# Designing a helical minibinder against PatD

A tyrosine marks one end of a long, largely helical site on PatD, a heterocyst frequency control protein from Cyanobacteriota. The binder studied here was a 92-residue miniprotein that met this site with two helices.

Target sequence: MLTENQVQTVELFQKMIADLDFTDRIELHQKIRSLQKFFQDEIQSIQSDEYQVHSVLVEINKQMRLLSMDGMFLQTARQANTIETRVKQIRDRIKLLAQYCLVILGTEPD

Starting binder: MEEEEREEEEEDEEEEDEDEKIALFAERVYLRLYELLEEKMKKLHKKGGSSSDYRKLRNKYGRLFDKFPEEVEEGDPESVDDFLKRIERIVE

Co-folded model of the target and the binder:
Amino acid sequence: MLTENQVQTVELFQKMIADLDFTDRIELHQKIRSLQKFFQDEIQSIQSDEYQVHSVLVEINKQMRLLSMDGMFLQTARQANTIETRVKQIRDRIKLLAQYCLVILGTEPD
Amino acid sequence: MEEEEREEEEEDEEEEDEDEKIALFAERVYLRLYELLEEKMKKLHKKGGSSSDYRKLRNKYGRLFDKFPEEVEEGDPESVDDFLKRIERIVE
């Protein structure tokens, strides 16, 4: 069962995810690194009696690692096709992360 | 039997294609690493694992994965299982 503090922490994580934008890929990478640090410091340690919460935390961790890698390679990308592909991948991962956060928040009552 | 013709850097496009191959390989490795973790999570669940057990397992692999992104970029797709075994030994 998530505590009130844990719910607030997940909600902050959601806000950080929503704050990611694509106007400047250096800034995007910096925000992704901050998001990854926040995940490791505040989200990864969440306890719950529900297996589904831990299973979803694994999925979030996976997407965070892939997102961090995408951000790193986007910084060095030179060709338009490569940049487009990595931006699309980052957008897809952001959507998945947002969905997973909703699942964790929705499983709290159970 | 040397493939040095492919290693000659004649255009920036070849360098970026090589980086893209490394990125795809790294993605495959992470996907496989998380598949292993998910299998361990399922086995632990079937045995009646506790919240602490699940969190410890997630932390064990999460910290390890944070340390080794650079090691992944040198990888060969056919060596994914060897990389996984090395990761597990370091964690154990």
């Amino acid at each position: 069962m998530l505590t009130e503090n844990q719910v607030q922490t997940v909600e902050l994580f959601q806000k950080m995810i929503a704050d990611l934008d694509f106007t400047d890929r250096i800034e995007l990478h910096q925000k992704i690194r901050s998001l990854q640090k926040f995940f490791q410091d505040e989200i990864q340690s969440i306890q719950s009696d529900e297996y589904q919460v831990h299973s979803v935390l694994v999925e979030i961790n996976k997407q965070m690692r892939l997102l961090s890698m995408d951000g790193m390679f986007l910084q060095t990308a030179r060709q338009a096709n490569t940049i487009e592909t990595r931006v699309k991948q980052i957008r897809d991962r952001i959507k998945l992360l947002a969905q997973y956060c909703l699942v964790i928040l929705g499983t709290e009552p159970d | 039997m040397e493939e040095e013709e492919r290693e000659e850097e004649e255009e920036d496009e070849e360098e970026e294609d090589e980086d893209e191959k490394i990125a795809l390989f790294a993605e495959r490795v992470y996907l496989r690493l998380y598949e292993l973790l998910e299998e361990k999570m399922k086995k632990l669940h079937k045995k009646g694992g506790s919240s602490s057990d699940y969190r410890k397992l997630r932390n064990k692999y999460g910290r390890l994965f944070d340390k080794f992104p650079e090691e992944v970029e040198e990888g060969d797709p056919e060596s994914v299982d060897d990389f996984l075994k090395r990761i597990e030994r370091i964690v154990e």

All structures and outcomes below were predicted by computation, and none was measured in an experiment. Each variant was made from the running best, initially the starting binder, and compared with it. Edits always refer to binder residues.

1. With E27P, Y54W and D66V, predicted binding was far weaker. No reliable complex emerged, so the new contacts were unknown. Previously, binder E27 and D66 had formed salt bridges with target R93 and R65, while binder Y54 lay against target Y51 and H54. Proline may have disrupted the first helix, but the edits were not tested separately.

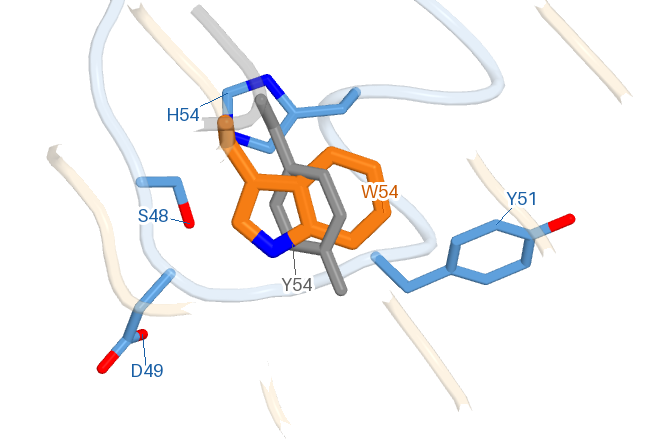
Y54W near target Y51 and H54, with the old side chain in gray, the new one in orange and target residues in blue. The close-ups each come from a single predicted structure, whose polar contacts are dashed; the text follows the consensus of the predictions, so the two can differ.

2. E15K and A23F left predicted binding about the same. In the first helix, the phenylalanine extended alanine's contact with target F73 to M69, D70 and R86, while the lysine only grazed target R78. Binder E27 lost its packing on target L66. The added bulk fitted, but brought no net benefit.

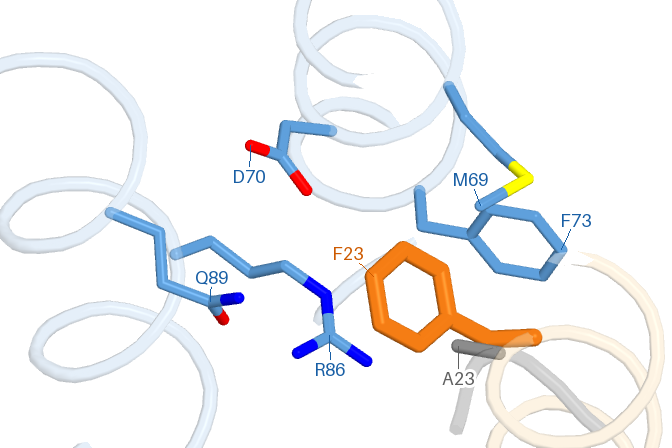
A23F beside target M69, D70, F73 and R86.

3. The variant carrying E20Q, Y30V and K42W was predicted to bind about as well as the running best. The glutamine hydrogen-bonded to target R86, and the tryptophan rested on target Y51; both replaced marginal contacts. Valine kept the tyrosine's contacts with target L66 and M69 and added R65, suggesting that position 30 did not need a ring.

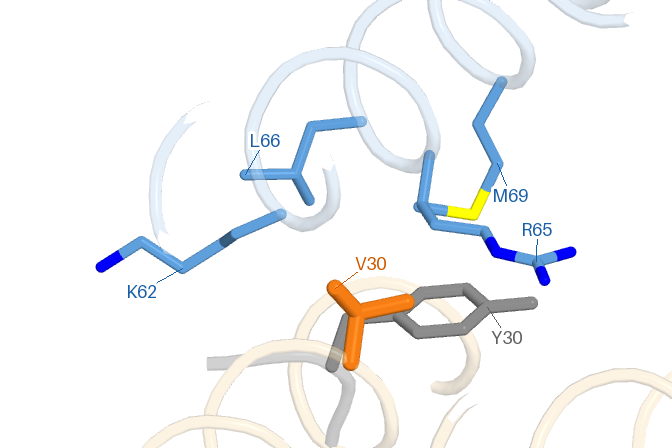
Y30V facing target R65, L66 and M69.

4. E20D and E27K made no appreciable difference to predicted binding. The aspartate formed a salt bridge with target R86. The lysine still lay against target L66, but replaced a salt bridge to R93 with a like-charge approach. These changes may have offset each other, or mattered little because exposed ion pairs compete with water.

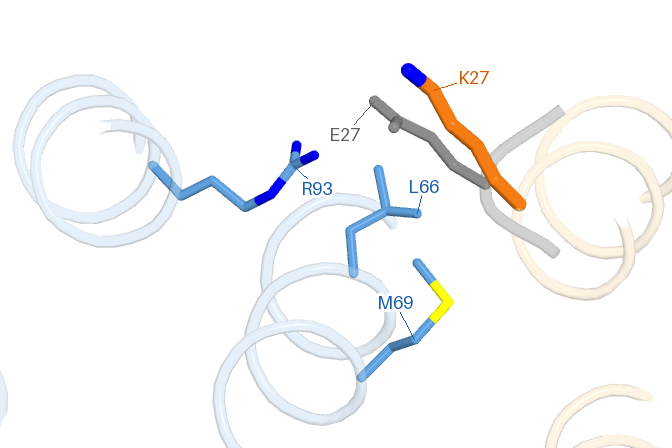
E27K near target L66 and R93.

5. E16T, Y34W and G62A together gave a predicted loss. Binder E16 had hydrogen-bonded to the backbone of target loop residues R78 and Q79, whereas threonine scarcely reached R78. Tryptophan preserved the packing of binder Y34 on target V58, N61, K62 and R65, but not its hydrogen bond to N61. Alanine added contact with target Q44. The missing hydrogen bonds were a plausible cause.

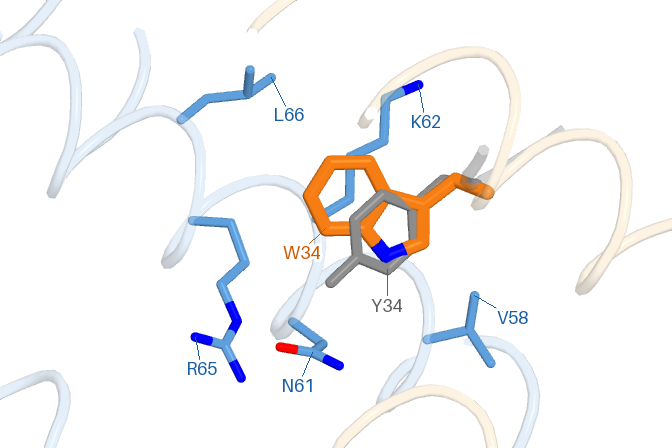
Y34W among target V58, N61, K62 and R65.

6. The combination of E15F, Y34I and M41R was expected to be a much weaker binder. Its placement on the target was too uncertain to describe. Binder E15 had made no consistent contact, but Y34 and M41 had both covered target V58, with M41 also touching Y51 and H54. Shortening one and charging the other may have undermined this packing.

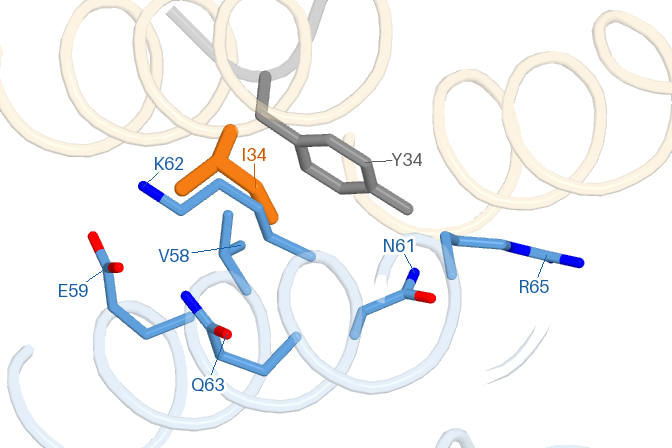
Y34I laid onto the earlier design's pose, near target V58, N61, K62 and R65.

7. For M41K with F65I, the predicted loss was large. Again there was no dependable model of the complex. Lysine put a charge where methionine had met target Y51, H54 and V58, and isoleucine removed a second-helix ring that had lain against target R65. Either edit could have been responsible.

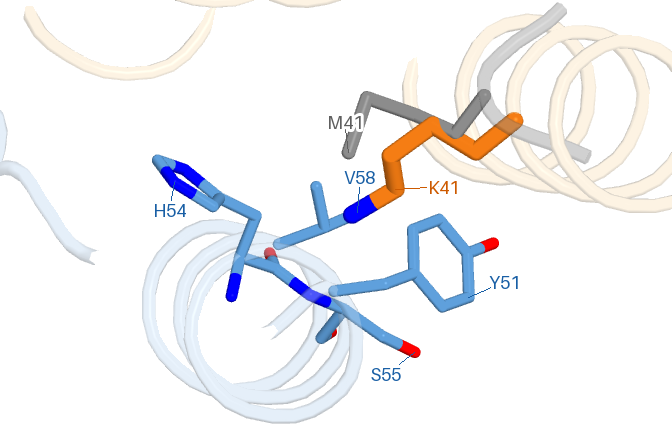
M41K laid onto the earlier design's pose, near target Y51, H54, S55 and V58.

8. E16D, E27Y and E38R produced a predicted gain, and this variant became the running best. Aspartate kept the hydrogen bonds to the backbone of target R78 and Q79 and added one to T82. Tyrosine gave up the salt bridge to target R93, but covered L66 and M69 and hydrogen-bonded to D70, suiting a nonpolar patch with a polar edge. Arginine switched the salt bridge from target K62 to E59, leaving a like charge near K62. No single edit could be credited.

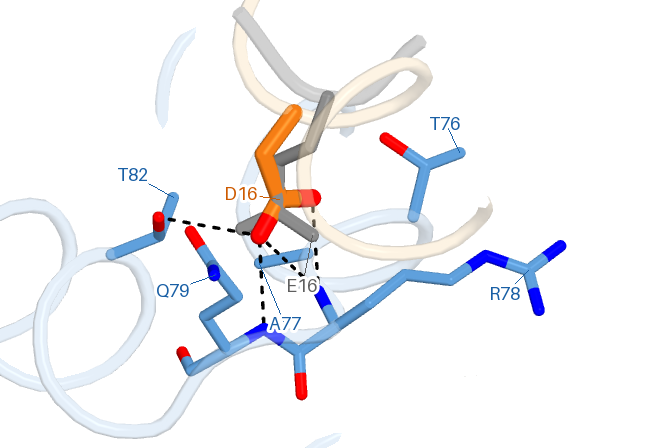
E16D beside target R78, Q79 and T82.

9. With L31Y, S51D and G62N, predicted binding was stronger, and all three were carried forward. Tyrosine settled against target K62 and L66, which leucine had only brushed. Aspartate retained serine's hydrogen bonds to target H54 and the S48 backbone, and added packing on Q47 and S48. Asparagine supplied an amide where glycine had no side chain, bonding to target Q40, N61 and R65. These additions apparently outweighed some loop contacts lost by binder R55 and R58.

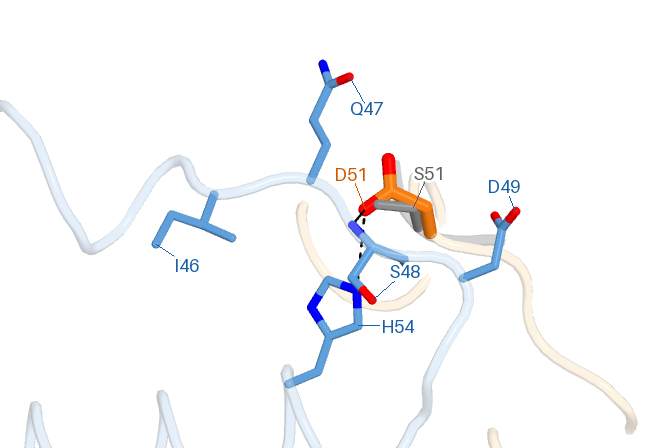
S51D near target Q47, S48 and H54.

10. The variant with Y30M and P69Q was predicted to bind better and became the running best. Methionine kept contact with target R65 and L66 but not M69. Proline had made no lasting contact, whereas glutamine hydrogen-bonded to target Q36, R65 and S68. Further along, binder V72 met target M69, and binder E73 engaged target R33 and S68. Removing proline may have let the second helix lie closer, although that edit was not isolated.

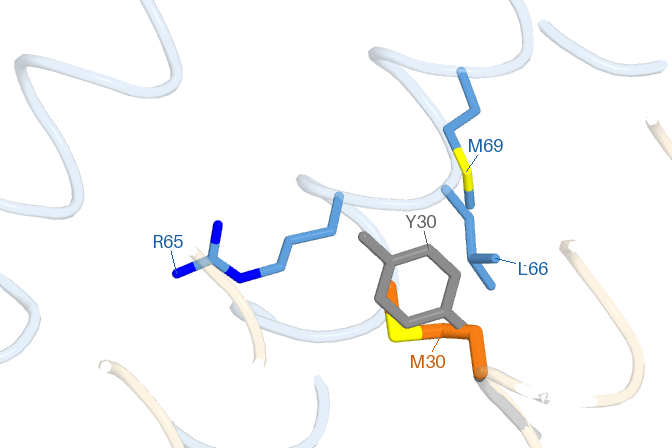
Y30M beside target R65, L66 and M69.

11. R38E, M41R and R55E left predicted binding essentially unchanged. The glutamates gave up a salt bridge to target E59 and packing on Q47 and H54, respectively. Arginine 41 lay along target Y51 and V58 and hydrogen-bonded to S55. A positive charge at this position was therefore tolerable in this setting, so it could not by itself be assumed to explain variants 6 and 7.

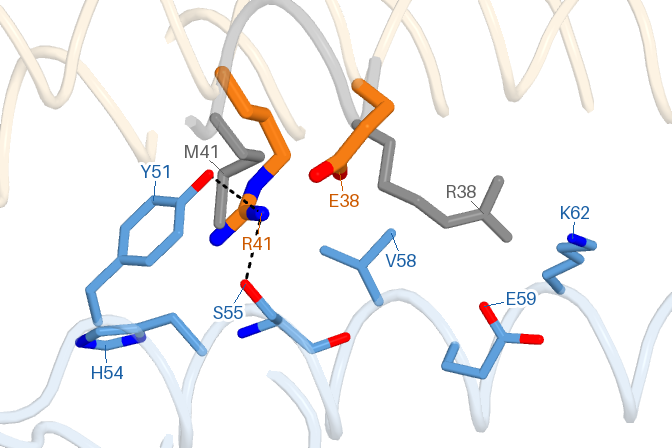
M41R and R38E near target Y51, S55, V58, E59 and K62.

12. With D12S, E20D and M41L, predicted binding held level. Serine still touched target R78, and aspartate preserved the salt bridge to R86. Leucine kept methionine's contacts with target Y51 and H54 and added S55. Each replacement seemed able to do its predecessor's job.

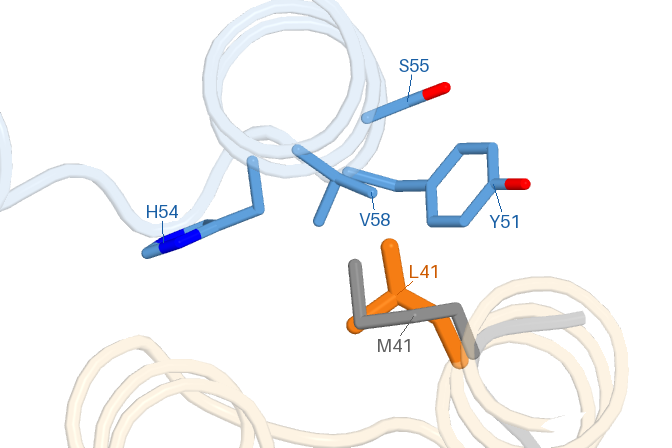
M41L against target Y51, H54 and S55.

13. A23V, L37W and H45L yielded neither a predicted gain nor a loss. Valine added target R86 to the existing F73 contact, tryptophan reached beyond target V58 to N61, and leucine replaced histidine against target Y51. Meanwhile, binder D19 and I22 lost contact with target T76 and F73. Larger side chains seemed mainly to redistribute the contacts.

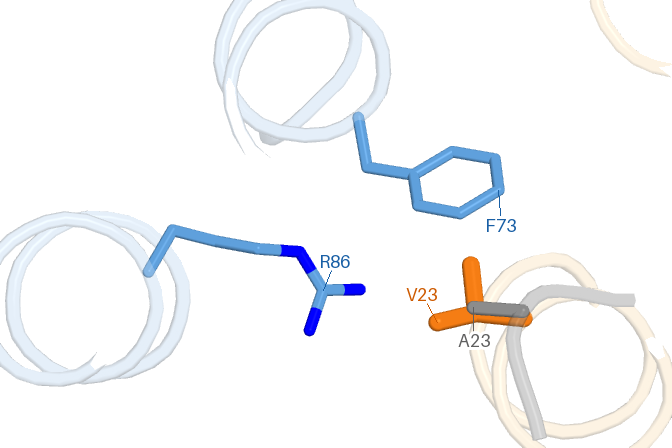
A23V beside target F73 and R86.

14. The variant bearing E15M and R55K was expected to be an equally strong binder, or nearly so. Methionine stayed against target R78 without glutamate's salt bridge. Lysine left target Q47 and H54 to hydrogen-bond to the S45 backbone. This loop evidently allowed more than one arrangement.

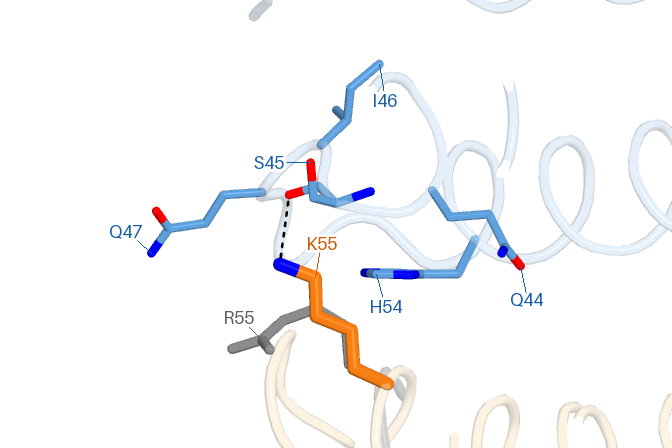
R55K near target S45, Q47 and H54.

15. After E15D and D19N, predicted binding was much as before. The shorter aspartate lost the salt bridge to target R78, and asparagine lost the hydrogen bond to target T76. Both were left with only glancing contacts, suggesting that these peripheral interactions contributed little.

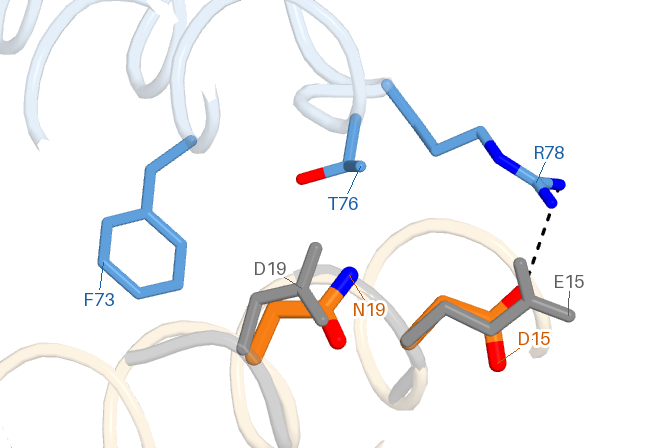
D19N and E15D near target F73, T76 and R78.

16. D12A, D19A and R58M brought no clear change in predicted binding. Alanine 12 still touched target R78, while alanine 19 lost the bond to T76. Methionine touched only target N61, abandoning arginine's hydrogen bonds to Q44 and H54 and its packing on L57 and V58. Binder N62 gained a bond to target Q44, but the contacts did not fully explain this tolerance.

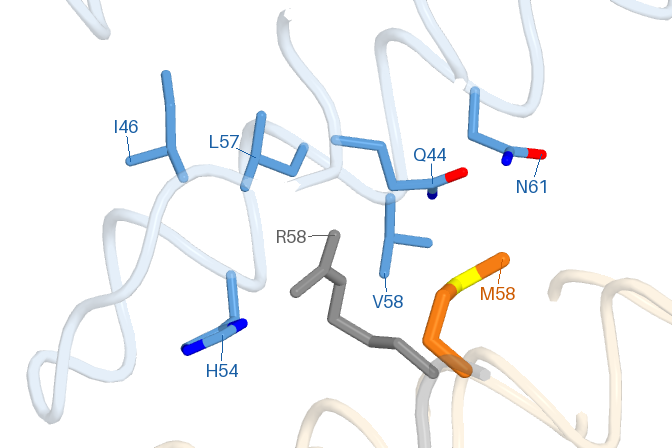
R58M near target Q44, H54, L57, V58 and N61.

The best design overall was variant 10, which carried E16D, E27Y, Y30M, L31Y, E38R, S51D, G62N and P69Q. It was predicted to bind far better than the starting binder, and its interface was modelled with confidence.

Final binder: MEEEEREEEEEDEEEDDEDEKIALFAYRVMYRLYELLREKMKKLHKKGGSDSDYRKLRNKYNRLFDKFQEEVEEGDPESVDDFLKRIERIVE

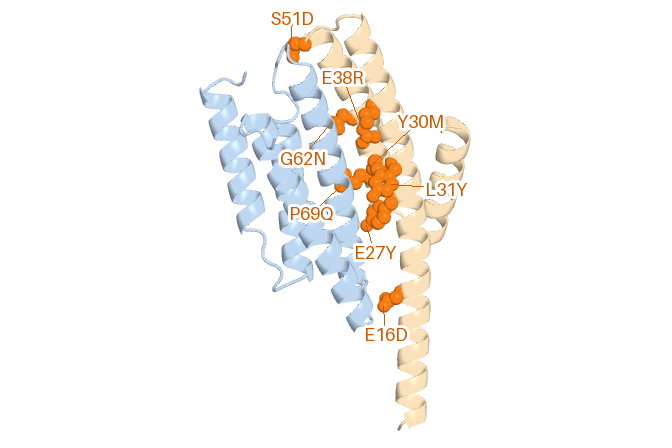
The final complex, with the target in pale blue, the binder in pale orange and side chains that differ from the start as orange spheres.

The predictions favored a first helix that covered target V58, K62, L66 and M69, with tyrosines at binder positions 27, 31 and 34 and a nonpolar side chain at 30. Aspartate at 16 suited the target loop around R78 and Q79. On the second helix, they favored aspartate at 51 beside target S48 and H54, and amides at 62 and 69 around target R65. Because edits came in groups, these preferences remained inferences.

Binder positions 12, 15, 19, 20, 23, 55 and 58 tolerated substitution, and extra bulk at 23, 37 or 42 brought no predicted gain. Position 41, facing target Y51, accepted methionine or leucine, while positive charge there gave mixed results. The predictions argued for avoiding proline within the contacting helices, and for caution in replacing binder Y34, Y54, F65 or D66 or removing the carboxylate at 16, since each such change appeared only in variants predicted to bind worse.